# Fitting a nanobody to a GIY-YIG domain protein

How do you hold a surface that is partly greasy and partly polar? This site sets leucine, valine, isoleucine and methionine beside glutamates and exposed backbone. A binder has to cover the hydrocarbon while compensating any polar group that it takes away from water.

Our target is a GIY-YIG domain-containing protein from Sediminibacterium sp. KACHI17, possibly just one domain of it. Every structure and outcome here is a computer's prediction, and none is a laboratory measurement.

The target sequence: MAYYVYIIQSLSDNSFYKGFTESPLQRLAQHNNKESNFTSKKTPWKLVYVEELVSEKEALIREKNLKKAMVERIESLIMHPKNIINHFQ

The starting nanobody: QVQLQESGGGLVQAGGSLRLSCAASGSISDIQGMGWYRQAPGKLRELVAAITKSGYIDYADSVKGRFTISRDNAKNTVYLQMNSLKAEDTAVYYCNAPAFGGVLLQRYWGQGTQVTVSS

This is the structural model for those sequences.
């Protein structure tokens, strides 16, 4: 079972949201269908970053660290080779 | 759809300079950043320099102080000025641009341009 941390960006105000999931595309669709209270006011969202982790525990740790990241770090991650977003075409 | 065209590669003596260009065309309004990667024979592709959508610039440690990335937004072009070239800079240099195709970010690549630094 694969675990992913992800970052989505709001098309309405360019803000970022960070989470983890077993299914990045399904989770993105849930956000855009307003199935999450926190993100429903800023739809639509776009997926900008995906990173695979070996366990749920490691995904939670990574998610916590990403939530502390400044915007310039997030923008650098989007460019980084560890971003496997192309695997989710 | 984004297309990236590199130019400016070639053969240069150590200590010399080259300027690479990467022009973007197609659906360019969706571009979120542009950068340069390089790959030497038998090695993994590595990030050299990137400029993000907001203008933040990141360099690999091995090129800091020698290479400069810049962007001309009117021409949708990024440049890599490479000074004080060394033999270890020999590689194929690839332009890269993440851009949206709908709600998913896609990474677009150029065909690559060869840089060869002779001693």
């Amino acid at each position: 079972m694969a675990y992913y941390v992800y970052i989505i960006q709001s098309l309405s105000d360019n803000s970022f949201y960070k989470g983890f999931t077993e299914s990045p595309l399904q989770r993105l669709a849930q956000h855009n269908n307003k199935e999450s209270n926190f993100t429903s006011k800023k739809t639509p969202w776009k997926l900008v970053y995906v990173e695979e982790l070996v366990s749920e525990k490691e995904a939670l740790i990574r998610e916590k660290n990403l939530k502390k990241a400044m915007v310039e770090r997030i923008e650098s991650l989007i460019m980084h080779p560890k971003n496997i977003i192309n695997h989710f075409q | 759809q984004v297309q990236l065209q590199e130019s400016g590669g070639g053969l240069v003596q150590a200590g010399g300079s080259l300027r690479l260009s990467c022009a973007a065309s197609g659906s360019i309004s969706d571009i979120q950043g542009m950068g340069w990667y390089r790959q030497a024979p038998g090695k993994l592709r590595e990030l050299v320099a990137a400029i993000t959508k907001s203008g933040y610039i990141d360099y690999a440690d091995s090129v800091k102080g020698r290479f400069t990335i810049s962007r001309d937004n009117a021409k949708n072009t990024v440049y890599l000025q490479m000074n004080s070239l060394k033999a270890e800079d020999t590689a194929v240099y690839y332009c890269n641009a993440p851009a949206f195709g709908g709600v998913l970010l896609q990474r677009y690549w150029g065909q690559g341009t060869q840089v060869t630094v002779s001693s």

Numbering runs sequentially along each chain, with no antibody scheme. At the outset, the binder's CDR2 loop meets the target's helical Glu72 and Glu75. Its CDR3 loop runs along the target's strand at Lys46, Leu47 and Val48 and reaches Ile78, Met79 and Asn86. Each step changes the binder and is compared with the current lead, initially this starting design.

## Tryptophan at 33, histidine at 52

With tryptophan in place of Gly33 and histidine in place of Thr52, the modelled interaction gets weaker. Gly33, in CDR1, grazes the target's Met79, while Thr52, in CDR2, hydrogen-bonds to its Glu75. The variant has no reliable placement, so crowding by the two rings is only a guess.

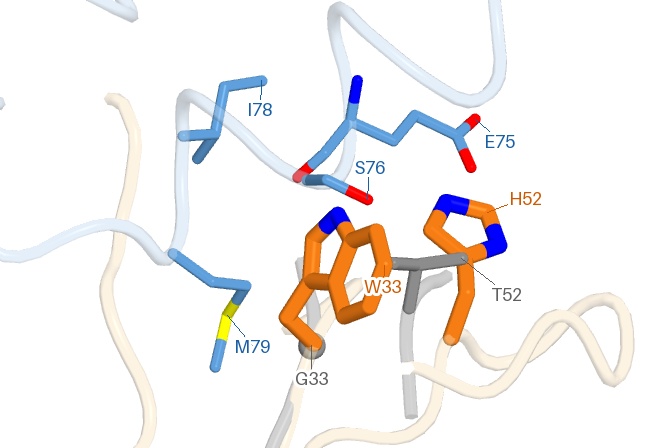
Trp33 and His52, laid onto the earlier pose near Glu75 and Met79, with old side chains gray, new ones orange and target residues blue. Here and below, any dashes link polar atoms that lie close in one sampled model; the description keeps to bonds found in a majority of the models.

## Arginine at 52, aspartate at 104

Arginine in place of Thr52 and aspartate in place of Leu104 give what is expected to be a weaker binder. Its position on the target is uncertain. Arginine could in principle pair with the target's Glu75, but aspartate puts a charge where Leu104, in CDR3, lies against the target's Leu25 and Leu47, which is plausibly costly.

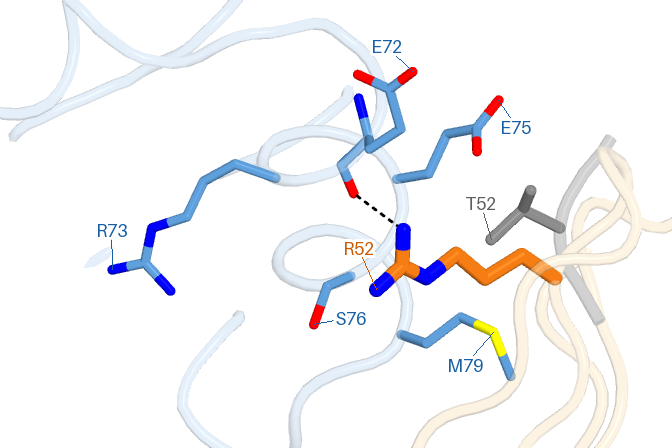
Arg52 with the target's Glu72, Glu75 and Met79.

## Leucine at 54, glutamate at 98

Next come leucine in place of Ser54 and glutamate in place of Pro98, and the modelled interaction weakens. No dependable pose emerges. Leucine cannot reproduce the serine's hydrogen bond to the target's Glu75, and glutamate may be a poor substitute for a proline resting on the target's nonpolar Ile78 and Met79.

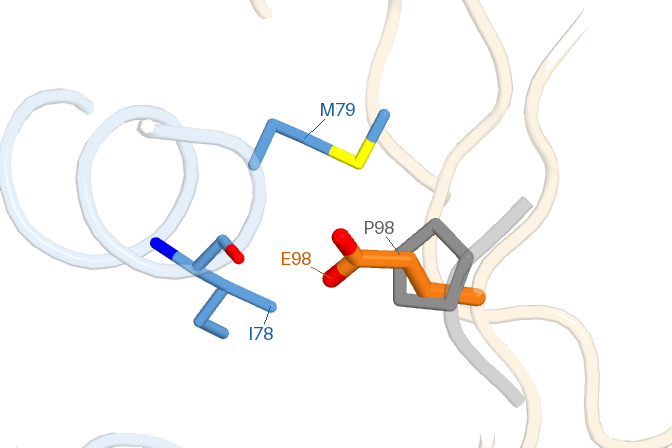
Glu98 with the target's Ile78 and Met79.

## Serine at 33, valine at 52, alanine at 54

Serine in place of Gly33, valine in place of Thr52 and alanine in place of Ser54 are expected to make a weaker binder. The changes are small, yet the pose becomes unclear. Both CDR2 hydroxyls that bond to the target's Glu75 are gone, perhaps leaving its carboxylate poorly partnered.

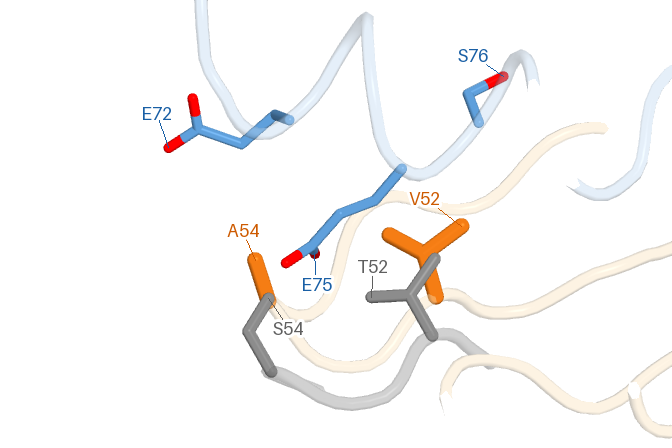
Val52 and Ala54 with the target's Glu72, Glu75 and Ser76.

## Alanines at 54 and 103, tyrosine at 107

With alanine in place of both Ser54 and Val103, and tyrosine in place of Arg107, the modelled interaction is weaker. Ser54 bonds to the target's Glu75, Val103 touches its Leu28, and Arg107 bonds to its backbone at Ile78 and Met79. Tyrosine can hardly imitate arginine's fan of hydrogen-bond donors, though without a trustworthy pose we cannot assign blame.

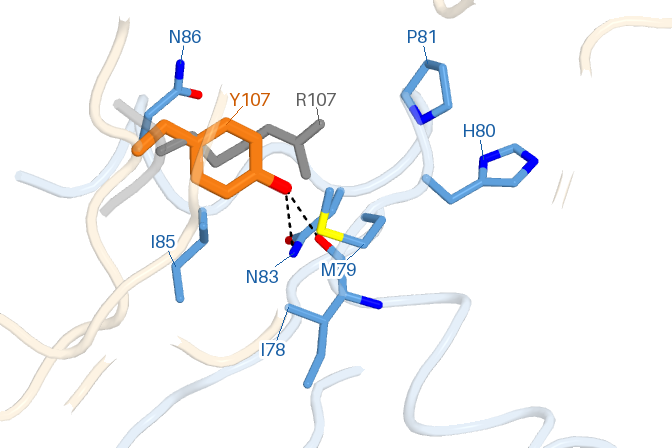
Tyr107 with the target's Ile78, Met79 and Asn86.

## Glycine at 54, leucine at 100, threonine at 107

Glycine in place of Ser54, leucine in place of Phe100 and threonine in place of Arg107 yield a design expected to be a weaker binder. It finds no convincing fit. Besides losing the serine hydroxyl, it lacks the ring covering the target's Lys46 and Val48, and threonine is probably too short for arginine's backbone bonds. The starting design remains the current lead.

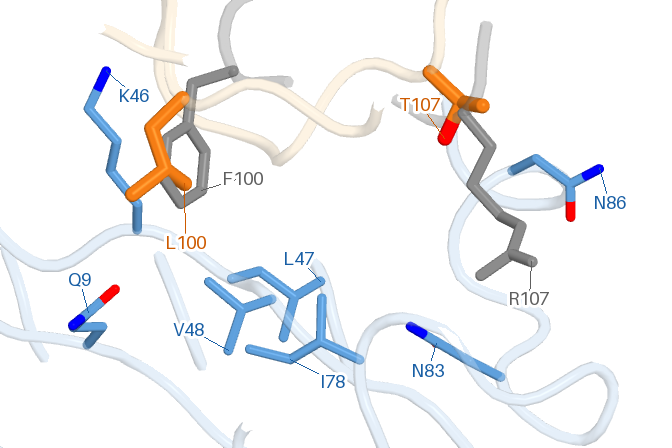
Thr107 and Leu100 with the target's Lys46, Val48, Ile78 and Asn86.

## Alanine at 98, leucine at 103, valine at 106

With alanine in place of Pro98, leucine in place of Val103 and valine in place of Gln106, the modelled interaction gets much stronger. All three changes carry forward into the current lead.

Ala98 only brushes the target's Ile78 and Met79. Leu103 keeps the backbone bond to the target's Leu47 but loses its Leu28, and Val106 touches its Gln89 without the former hydrogen bond. The binder's Asn96 and Arg107 now lie against the target's Met79, while Thr52 loses its bond to Glu75 and Arg107 its bond to Ile78. CDR3 may be settling better around the methionine, but these contacts do not fully explain so large a gain.

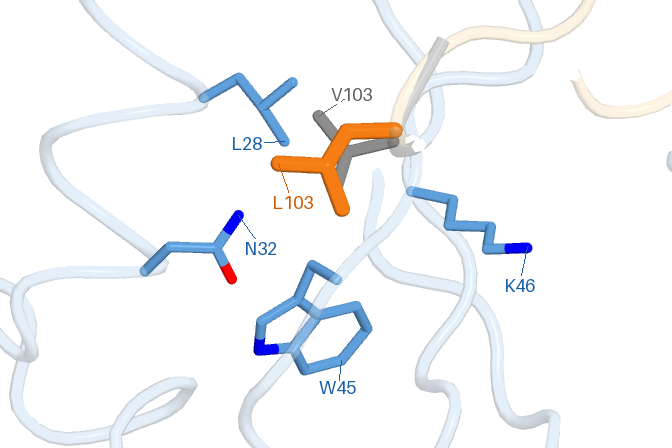
Leu103 with the target's Leu28, Trp45 and Lys46.

## Phenylalanine at 33, asparagine at 56, glutamate at 104

Phenylalanine in place of Gly33, asparagine in place of Tyr56 and glutamate in place of Leu104 are expected to make a far weaker binder. The variant cannot be placed reliably. It adds bulk near the target's Met79, removes a ring from its Glu72 and Ser76, and offers a charge to its oily Leu25, Leu47 and Phe88. Any of these could hurt.

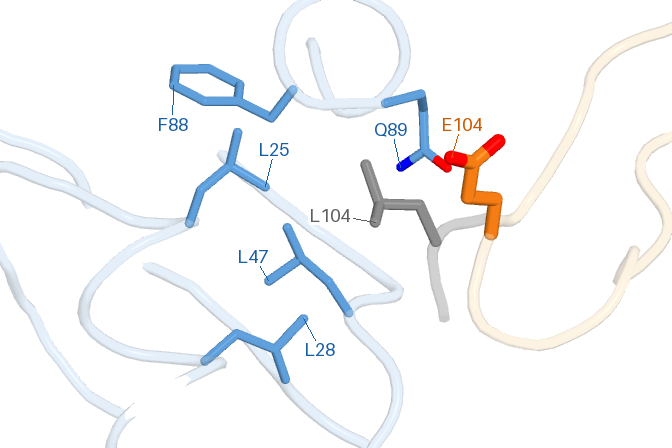
Glu104 with the target's Leu25, Leu47 and Phe88.

## Alanine at 33, histidine at 100, threonine at 106

When we put alanine in place of Gly33, histidine in place of Phe100 and threonine in place of Val106, the modelled interaction gets weaker. Ala33 improves contact with the target's Met79, and the binder's Leu104 reaches its Gln89. However, His100 keeps the target's Lys46 but loses Val48, and Thr106 only skims its Asn86 and Gln89. The loss of nonpolar cover may outweigh the gains.

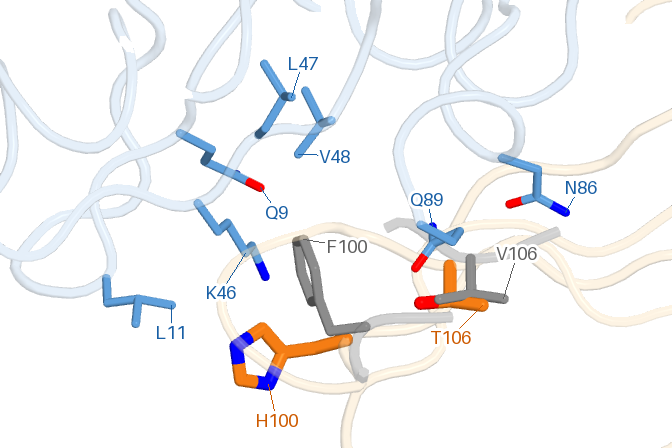
His100 and Thr106 with the target's Lys46, Val48, Asn86 and Gln89.

## Alanine at 100, methionine at 103, tyrosine at 105

Alanine in place of Phe100, methionine in place of Leu103 and tyrosine in place of Leu105 make the modelled interaction much weaker. The pose is unresolved. In the current lead, Phe100 and Leu105 both cover the target's Val48, and Leu105 also meets its Ile78. Shrinking one and enlarging the other may spoil that fit.

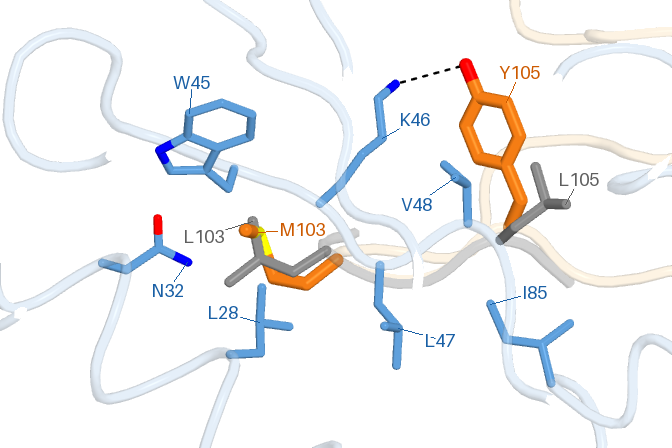
Tyr105 and Met103 with the target's Lys46, Leu47, Val48 and Ile85.

## Arginine at 54, threonine at 104, glutamate at 105

With arginine in place of Ser54, threonine in place of Leu104 and glutamate in place of Leu105, we expect a much weaker binder. There is no firm pose to inspect. Arginine could complement the target's Glu75, so suspicion falls on making both leucines polar where they face its hydrophobic Leu47, Val48 and Ile78.

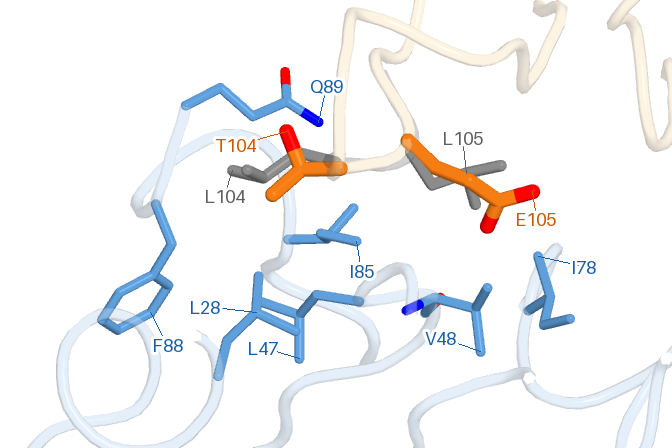
Glu105 and Thr104 with the target's Leu47, Val48, Ile78 and Phe88.

## Lysine at 101, alanine at 103

Lysine in place of Gly101 and alanine in place of Leu103 strengthen the modelled interaction, and both join the current lead. Neither glycine nor lysine at 101 makes lasting contact, and Ala103 keeps the backbone bond to the target's Leu47. The binder's Arg107 regains its bond to the target's Ile78 backbone while leaving Ile85. The contacts offer no clear explanation, though the loop may shift slightly.

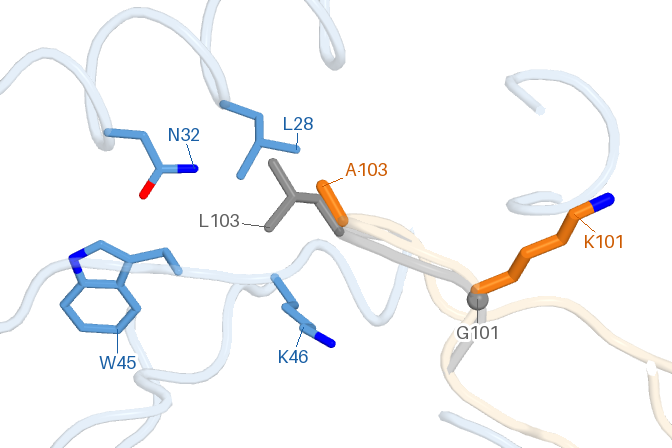
Ala103 and Lys101 with the target's Leu28, Trp45 and Lys46.

## Histidine at 54, tryptophan at 105, leucine at 107

Histidine in place of Ser54, tryptophan in place of Leu105 and leucine in place of Arg107 produce what should be a far weaker binder. Its placement is doubtful. The serine's bond to the target's Glu75 is at stake, tryptophan may be too large beside its Val48 and Ile78, and leucine's side chain cannot bond to its backbone from Ile78 to His80.

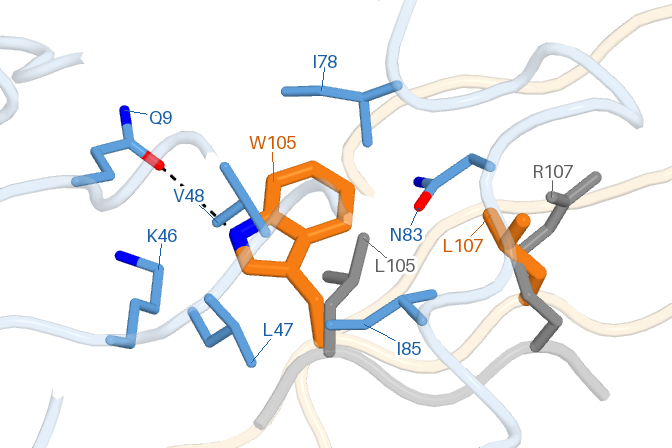
Leu107 and Trp105 with the target's Val48, Ile78 and Ile85.

## Valine at 103, histidine at 105

With valine in place of Ala103 and histidine in place of Leu105, the modelled interaction weakens sharply. Both positions lose their backbone bonds to the target's Leu47. Val103 now touches the target's Lys46, while His105 leaves its Val48 and Ile78 for Ile85 and Gln89. The loop seems to slip off its pairing with the strand. Since valine supports that pairing in the starting design, histidine is the likelier cause.

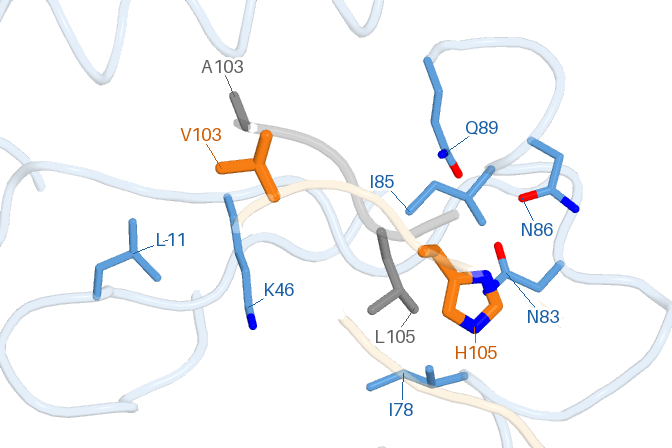
His105 and Val103 with the target's Lys46, Ile85 and Gln89.

## Serine at 102, isoleucine at 106, serine at 107

Serine in place of Gly102, isoleucine in place of Val106 and serine in place of Arg107 are expected to give a much weaker binder. Ser102 preserves a backbone bond to the target's Lys46, and Ile106 still meets its Gln89. Ser107 keeps only its backbone bond to the target's Asn86, losing the bonds to Ile78, Met79 and His80. That points to the missing arginine, although it is not changed alone.

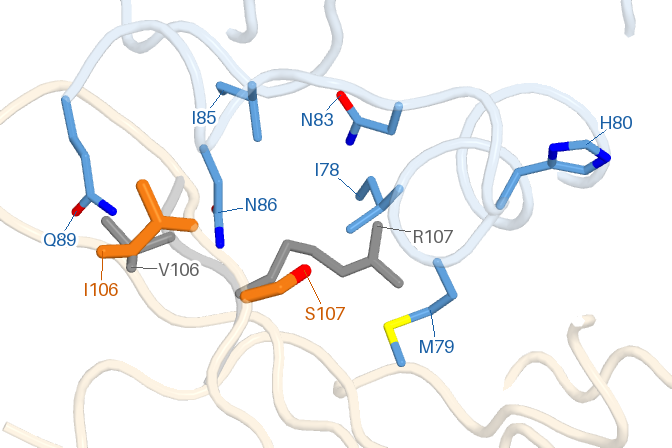
Ser107 and Ile106 with the target's Ile78, Met79, His80, Asn86 and Gln89.

## Arginine at 54, leucine at 103, valine at 104

With arginine in place of Ser54, leucine in place of Ala103 and valine in place of Leu104, the modelled interaction grows stronger, and this becomes the current lead.

Arg54 replaces the hydrogen bond to the target's Glu75 with a salt bridge. Leu103 adds contact with the target's Lys46, and Val104 keeps its Leu47 while trading Leu25 and Phe88 for Ile85. The binder's Arg107 swaps a backbone partner, Ile78 for Asn83, and Gly102 loses its bond to Lys46. The earlier Arg54 variant has polar residues at 104 and 105, so keeping those nonpolar may be what matters.

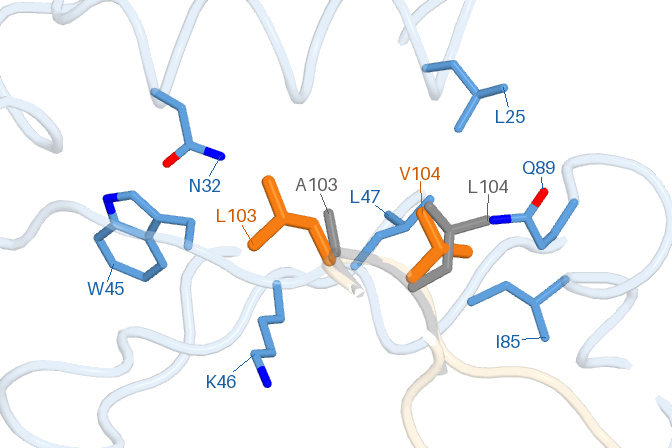
Val104 and Leu103 with the target's Lys46, Leu47 and Ile85.

## Threonine at 58

Threonine in place of Asp58 is expected to make a stronger binder, and we keep it. This CDR2 change comes alone, so it earns the credit. Aspartate has no persistent contact, and threonine only brushes the target's Ser76, which explains little. Removing a negative charge near a helix carrying glutamates may help.

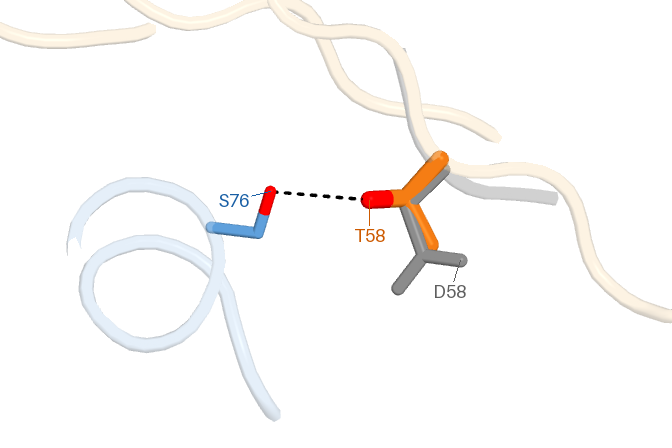
Thr58 with the target's Ser76.

## What this target wants

That last design is the best overall, expected to be a far stronger binder than the start, with a confidently modelled interface. It carries Arg54, Thr58, Ala98, Lys101, Leu103, Val104 and Val106.

The final sequence: QVQLQESGGGLVQAGGSLRLSCAASGSISDIQGMGWYRQAPGKLRELVAAITKRGYITYADSVKGRFTISRDNAKNTVYLQMNSLKAEDTAVYYCNAAAFKGLVLVRYWGQGTQVTVSS

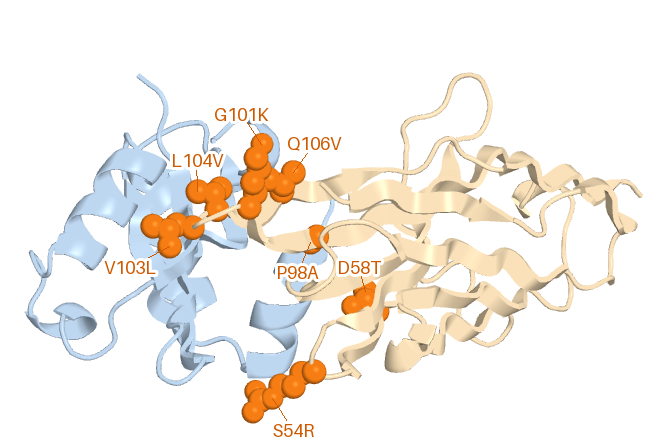
The whole final complex, with the target pale blue, the binder pale orange and the side chains that differ from the start as orange spheres.

The predictions favor a CDR3 whose backbone at 103 and 105 pairs with the target's Leu47. Alanine or leucine can serve at 103. Around that pairing, they favor Phe100 over the target's Lys46 and Val48, valine or leucine at 104, and Leu105 against the target's Val48, Ile78 and Ile85. Arg107 supplies long reach and hydrogen bonds to the target's backbone at Met79, His80 and Asn83.

The target's Met79 is enclosed by the binder's Tyr37, Ala50, Asn96 and Arg107. On the target's acidic helix, the predictions favor Thr52's hydroxyl, Tyr56's ring and Arg54, which still touches Glu75 in the final model, though without the salt bridge. At 58 they prefer neutral threonine to aspartate.

They disfavor polar or charged side chains at 104, rings or charge at 105, bulk at 33, and replacing Thr52, Phe100 or Arg107. Those changes all come in combinations, so each warning remains an inference.